Mutating a helical minibinder against a surface-adhesin protein E-like domain

The target was a surface-adhesin protein E-like domain-containing protein from Pseudomonadota. Its binding site lay mostly on beta strands, where nonpolar side chains and histidines were flanked by acidic residues and arginines. The binder was a 63-residue miniprotein that laid two helices against this surface.

Target sequence: MRAALRIAACLLAAPAWANGPWQVALETPAEVVAIDRSSLQRTGDRVSFRERRSLRGGQRDAYSQRPLREVLARRVIDCRSRHVATLSHAAFSDGDALIEHQAVRLRDAAWQPLRQDDPVFRQVCGGS

Starting binder sequence: QREVLKEFLDLFFFLSSFVLSKAKSKGGGDDDDEEFVRNAQQFYAQIVIERFLRRLERAARRQ

A model of the two together, with the target as the first chain:
């Protein structure tokens, strides 16, 4: 029951920043990647945060064949080792239709190295 | 009563049940399971709220 009470409190308290705190990290003709700066949570060398990827291309979900418009994720970057993992994500099509979602435990997450000039790393780790 | 609100409430309860079921099916009760449930429910709750508010904002602009 504590988890349910925390969710209810978040629903009641959260919404004013739903459109406001996104900072663009990368913008290309195919996509815009933005970071929710209010979502940063640091634990040692690791910083978790929400990422929004807005897609303009003709990409489609392989199963449903619906267009992919937006992917929201909670990701974690290890700022010392320069690795990143995705803890959860949700993919949306037109009309806010949820077409795919996943959440994994941190111990099960797949870590991948970041490129030397990664703009998301720079925004998340650069001010530390 | 707006059908939009009902859609998002249904989605929220569906996703919350999914997270609780995933934690329960592991047979857990350890700290990783509690952290997983907390983090996943927070992620999904924020998404539902944000999509609902965006939908309302778009509807207001069409007027």
């Amino acid at each position: 029951m504590r988890a349910a009470l925390r969710i209810a409190a978040c629903l009641l308290a959260a919404p004013a920043w739903a459109n406001g705190p996104w900072q663009v990290a990368l913008e290309t003709p195919a996509e815009v990647v933005a970071i929710d700066r209010s979502s940063l949570q640091r634990t040692g060398d690791r910083v978790s945060f929400r990422e929004r990827r807005s897609l303009r291309g003709g990409q489609r979900d392989a199963y449903s064949q619906r267009p992919l418009r937006e992917v929201l994720a909670r990701r974690v970057i290890d700022c010392r080792s320069r690795h990143v993992a995705t803890l959860s994500h949700a993919a949306f099509s037109d009309g806010d239709a949820l077409i795919e979602h996943q959440a994994v435990r941190l111990r099960d997450a797949a870590w991948q190295p970041l490129r030397q000039d990664d703009p998301v790393f720079r925004q998340v780790c650069g001010g530390s | 009563q707006r059908e939009v609100l009902k859609e998002f409430l249904d989605l929220f309860f569906f996703l919350s049940s999914f997270v609780l079921s995933k934690a329960k099916s592991k047979g857990g009760g350890d700290d990783d399971d509690e952290e997983f449930v907390r983090n996943a429910q927070q992620f999904y709750a924020q998404i539902v709220i944000e999509r609902f508010l965006r939908r309302l904002e778009r509807a207001a602009r069409r007027q």

All structures and effects on binding described here were computed from a model of the interface, and none was measured. Each mutant was made from the best design available at that point, called the current lead, and was compared with it.

The first mutant changed binder Gln46 to Pro. The glutamine sat in the second helix and rested against Arg50 of the target. When the proline was introduced, the predicted complex was weaker, and the starting design remained the current lead. Pro46 only grazed target Trp17 and Arg50. Binder Arg58 picked up contacts with target Gly95, but the first helix lost its contacts from Leu15 to target His101, from Lys22 to the Ala103 backbone, and from Lys26 to Arg105. Proline cannot donate a backbone hydrogen bond, so it probably distorted the second helix and shifted the binder's seating.

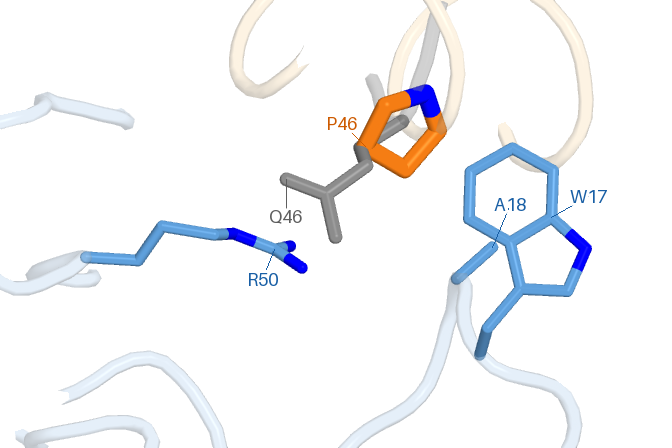
Binder Gln46 to Pro near target Trp17, Ala18 and Arg50, with the old side chain in gray, the new one in orange and the target residues in blue. Throughout, dashed lines are the polar contacts of just the one model drawn; some don't hold up in repeat predictions, and the text doesn't count them.

The next mutation, Phe14 to Lys, replaced a ring in the first helix that only brushed target His101. Under this mutation, the computed affinity moved upward, and the mutant became the current lead. The lysine made no persistent contact with the target in this model, but other binder residues gained some: Phe8 met target Asp96, Phe18 met Gln102, and Lys22 formed a hydrogen bond to Gln102. The benefit therefore seemed indirect. Exchanging a bulky, underused ring for a flexible, water-compatible side chain may have let the first helix settle more closely.

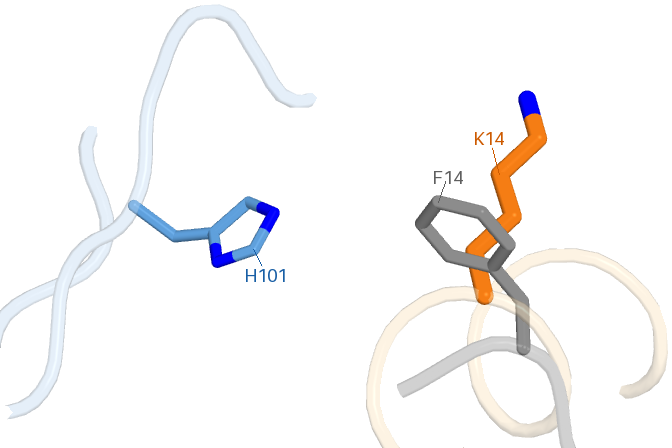
Binder Phe14 to Lys, shown with target His101.

Binder Phe36, in the second helix, lay across target Ala103, Val104 and Arg105. The mutant with Phe36 changed to Leu had a lower predicted affinity than the current lead and was set aside. Leucine reached the same target residues, but the contacts recently gained by binder Phe8, Phe18 and Lys22 disappeared. A broad, flat ring probably covered this stretch better than a smaller, branched side chain, and may also have helped position the neighboring helix.

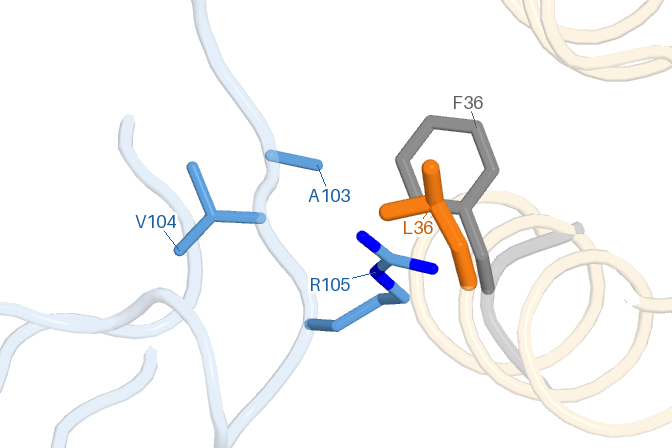
Binder Phe36 to Leu beside target Ala103, Val104 and Arg105, with the old binder laid onto the new pose.

Tyr44 to Phe removed a hydroxyl group from the second helix. In the current lead, this tyrosine leaned on target His101 and formed a hydrogen bond to the backbone of Gln102. With phenylalanine in its place, the modelled complex was tighter, and the mutation was carried forward along with Lys14. Phe44 gave up the hydrogen bond, kept His101 and added contact with target Ala103. A hydroxyl must shed water to enter an interface, and its hydrogen bond may not have repaid that cost here, whereas a plain ring suited the nonpolar alanine.

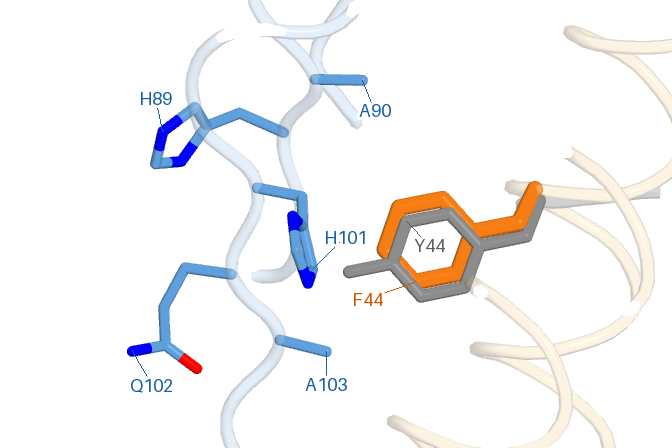
Binder Tyr44 to Phe among target His89, Ala90, His101, Gln102 and Ala103.

Farther along the same helix, Arg55 was changed to Met. The arginine formed a salt bridge with target Asp96 and a hydrogen bond to the backbone of Gly95. Under this mutation, the predicted affinity fell steeply, and the current lead was kept. Methionine found no lasting partner. Binder Arg58 paired with Asp96 and binder Asp33 with target Arg107, but Phe8, Lys22 and Lys26 each lost a contact. Methionine has much of arginine's length without its charge or hydrogen bond donors, which suggested that the polar tip was what mattered.

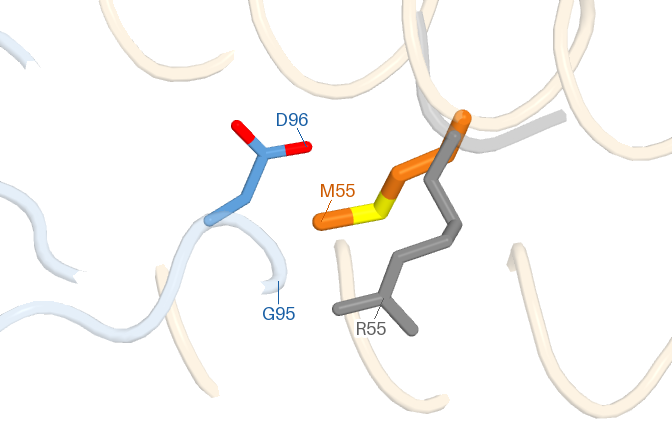
Binder Arg55 to Met, shown with target Gly95 and Asp96.

Binder Arg51, a helical turn earlier, formed salt bridges with target Glu70 and Asp96 while lying against Phe92. For the mutant Arg51 to Phe, the computed affinity was far lower than that of the current lead. The new ring touched target Leu72, Phe92 and Asp96, but the salt bridges were gone, and binder Arg55 also lost its bonds to Gly95 and Asp96. Arg58 again paired with Asp96. Extra nonpolar contact apparently could not replace a positive charge between the target's acids.

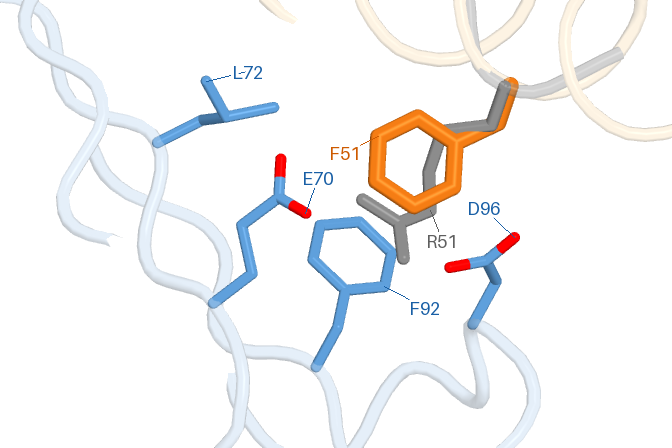
Binder Arg51 to Phe near target Glu70, Leu72, Phe92 and Asp96, with the old binder laid onto the new pose.

The next mutant changed Ile47 to Trp, at a position in the second helix that nestled against target Leu72 and Phe92. When the tryptophan was introduced, the predicted complex was much weaker, so isoleucine stayed. Trp47 kept those partners and also reached target Ala90 and Leu98. However, binder Arg55 lost its hold on Gly95 and Asp96, Phe8 left Asp96, and binder Arg54 came close to the similarly charged target Arg52. The large ring probably wedged the helix out of position, so that touching more of the target locally cost interactions farther along.

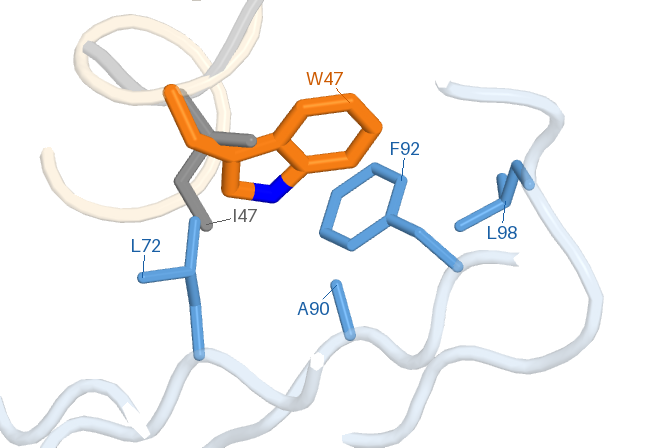
Binder Ile47 to Trp against target Leu72, Ala90, Phe92 and Leu98.

Gln46 to Pro was then made again, this time in the lead carrying Lys14 and Phe44, where the glutamine still rested on target Arg50. Under the mutation, the modelled affinity dropped sharply, and the mutant was discarded. Pro46 held no consistent contact with the target. Binder Lys22 traded its hydrogen bond to the target Ala103 backbone for a backbone bond to Arg105, and Arg58 replaced Arg55 in pairing with Asp96. As in the starting design, changes far from the proline pointed to a disturbed helix.

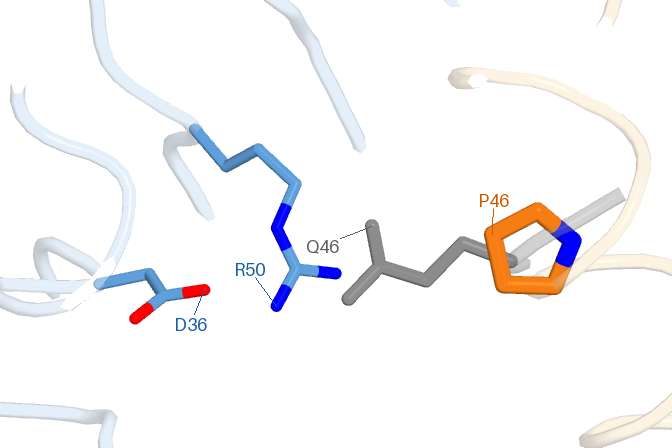
Binder Gln46 to Pro, shown with target Asp36 and Arg50.

Binder Ala40, between Phe36 and Phe44 on the second helix, made only slight contact with target Ala103. The mutant Ala40 to Leu had a far lower predicted affinity than the current lead and was not kept. Leucine pressed against Ala103, as did binder Phe18, and binder Asp33 gained a salt bridge to target Arg107. Meanwhile, the first helix lost the hydrogen bonds from Lys22 to target Gln102 and from the Ala23 backbone to Arg105, as well as the Phe8 contact with Asp96. The space around the alanine was probably too small to accept leucine without rearrangement.

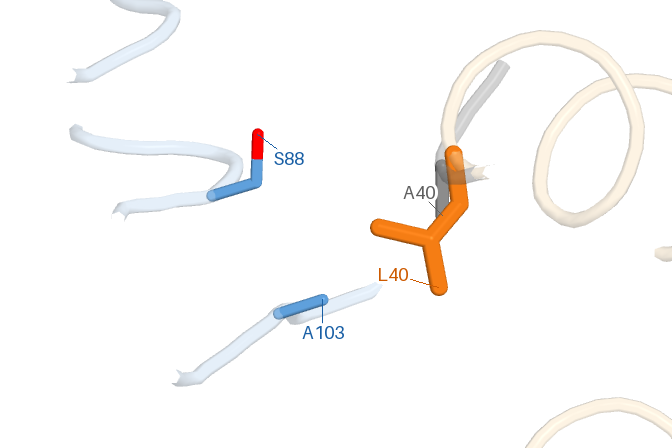
Binder Ala40 to Leu, shown with target Ser88 and Ala103.

Arg51 to Glu reversed the charge of the binder residue that bridged target Glu70 and Asp96 and lay on Phe92. When the glutamate was introduced, the computed complex was far weaker, and the current lead stood. Glu51 still touched Phe92, but it placed a negative charge beside both acids, where repulsion would be expected. Since neutral phenylalanine had also fared badly here, the simplest explanation for both results was the loss of arginine's salt bridges.

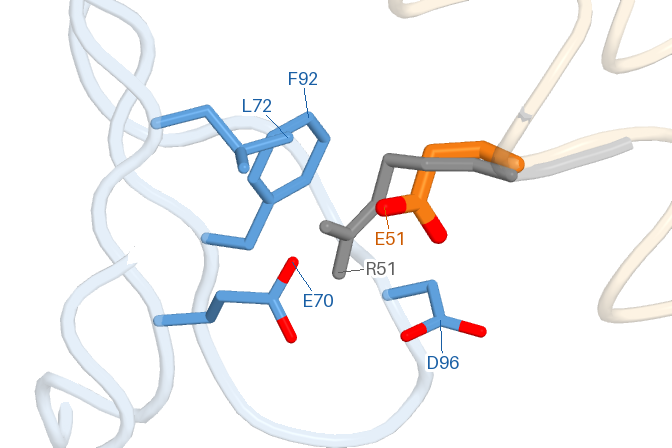
Binder Arg51 to Glu near target Glu70, Leu72, Phe92 and Asp96, with the old binder laid onto the new pose.

Glu57 to Trp altered a residue late in the second helix that had no regular partner on the target. Under this mutation, the predicted affinity hardly moved, and the current lead was retained. The tryptophan did not engage the target either. This position apparently lay outside the working interface, where even a large change in size and charge made little difference.

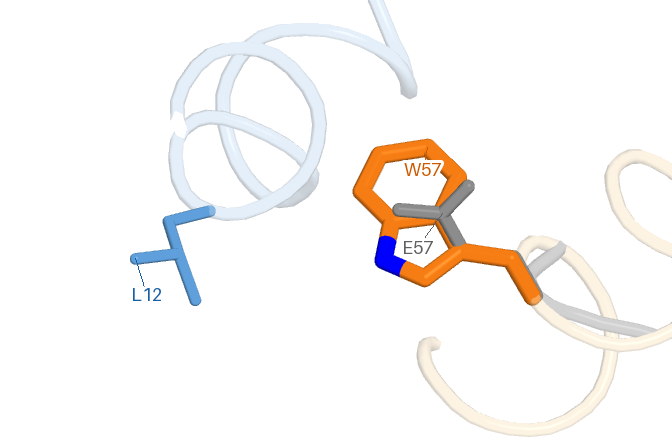
Binder Glu57 to Trp, shown with target Leu12.

Binder Phe43, in the middle of the second helix, spread over target Leu72, Ala73, Arg74, Ser88 and His89. For the mutant Phe43 to Leu, the expected affinity was far below that of the current lead, and the mutation was dropped. The binder could no longer be placed reliably on the target, so no new contacts could be assigned. Leucine preserved the nonpolar character of the position, which suggested that the size and flatness of the ring were needed to span these strands.

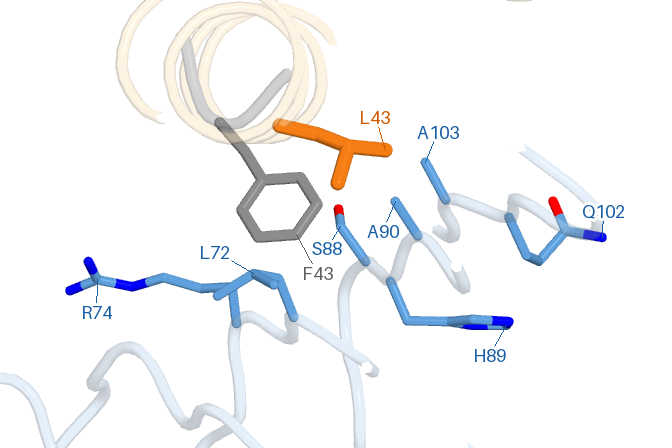
Binder Phe43 to Leu near target Leu72, Arg74, Ser88 and His89, with the mutant laid onto the earlier design's pose.

Phe43 to Glu put an acid in place of the same ring, whose target neighbors included Leu72 and the positively charged Arg74. With the glutamate introduced, the predicted complex was much weaker, and phenylalanine was kept. Again the binding arrangement was too uncertain to interpret. Any attraction to Arg74 evidently did not compensate, and both replacements were consistent with the ring serving as an anchor.

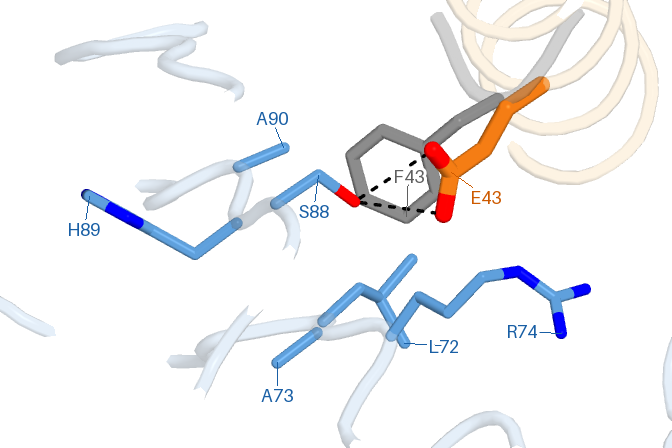
Binder Phe43 to Glu, shown with target Leu72, Ala73, Arg74, Ser88, His89 and Ala90.

In the first helix, Leu11 was changed to Tyr. The leucine made a nonpolar contact with target Leu98. Under this mutation, the computed affinity moved downward, leaving the current lead in place. Tyr11 still touched Leu98 and added hydrogen bonds to the backbone of target Asp96 and Leu98. Binder Arg58 paired with Asp96, while Phe8 lost contact with it. These contacts did not clearly explain the decline, although, as at position 44, a tyrosine's hydrogen bonding was no guarantee of a better prediction.

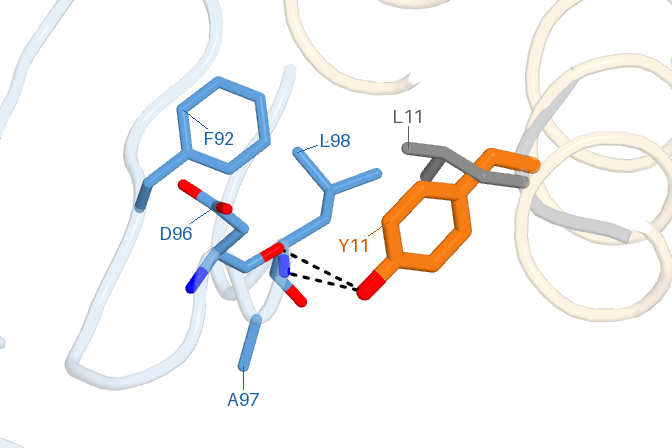
Binder Leu11 to Tyr beside target Phe92, Asp96, Ala97 and Leu98.

Arg55 to Gln placed a neutral amide where the binder's arginine bonded to target Asp96 and the Gly95 backbone. This mutant's predicted affinity was lower than that of the current lead, and it was not adopted. Gln55 only skimmed Asp96, and binder Phe8 lost its contact with that residue. The penalty was smaller than with methionine, perhaps because an amide better suited these polar surroundings, but neither substitute reproduced arginine's bonds.

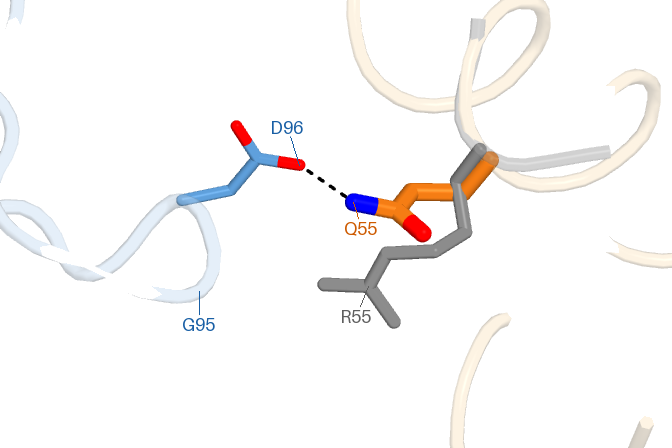
Binder Arg55 to Gln, shown with target Gly95 and Asp96.

Near the start of the second helix, binder Asp32 formed salt bridges with target Arg105 and Arg107. When Asp32 was changed to Gln, the modelled complex was about as tight as before, and the current lead was unchanged. The glutamine lay against Arg107 and formed a hydrogen bond to it. A neutral polar group seemed sufficient at this edge of the site, possibly because binder Asp33 still paired with Arg105.

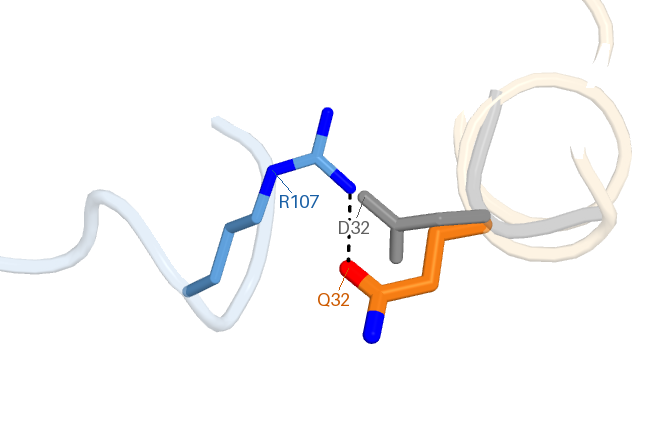
Binder Asp32 to Gln beside target Arg107, with the old binder laid onto the new pose.

The best design overall carried two mutations, Phe14 to Lys and Tyr44 to Phe. Its predicted binding was far better than that of the starting design, and its interface was modelled with confidence. In this structure, binder Lys14 also lay against target Leu98.

Final binder sequence: QREVLKEFLDLFFKLSSFVLSKAKSKGGGDDDDEEFVRNAQQFFAQIVIERFLRRLERAARRQ

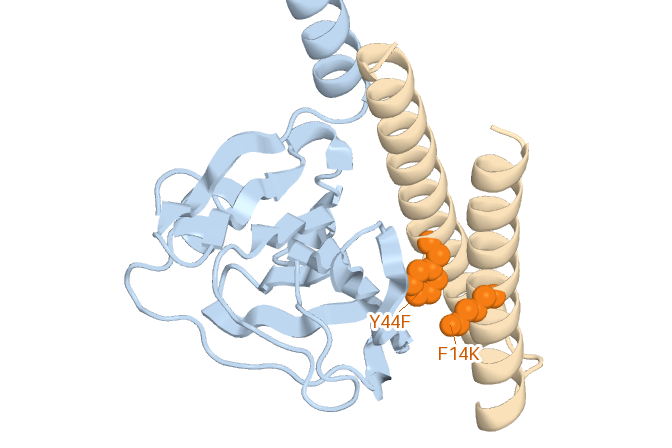
The whole final complex, with the target in pale blue, the binder in pale orange and the side chains that differ from the start as orange spheres.

Taken together, the predictions favored an unbroken second helix presenting well-fitted nonpolar side chains to the target's strands. Binder position 43 called for phenylalanine over target Leu72, Arg74, Ser88 and His89. Phenylalanine was also preferred to leucine at 36, against target Ala103 to Arg105, and to tyrosine at 44, against His101 and Ala103. Smaller residues were favored at 40 and 47, alanine and isoleucine respectively. On the first helix, leucine at 11 and lysine at 14 fared better than the aromatic alternatives.

The predictions also favored arginine at binder positions 51 and 55, facing the acidic patch formed by target Glu70 and Asp96. Charge mattered less at 32, which accepted glutamine, and position 57 tolerated tryptophan. The changes to avoid were proline at 46, extra bulk at 40 or 47, loss of the ring at 36 or 43, and removal or reversal of the positive charges opposite the target's acids.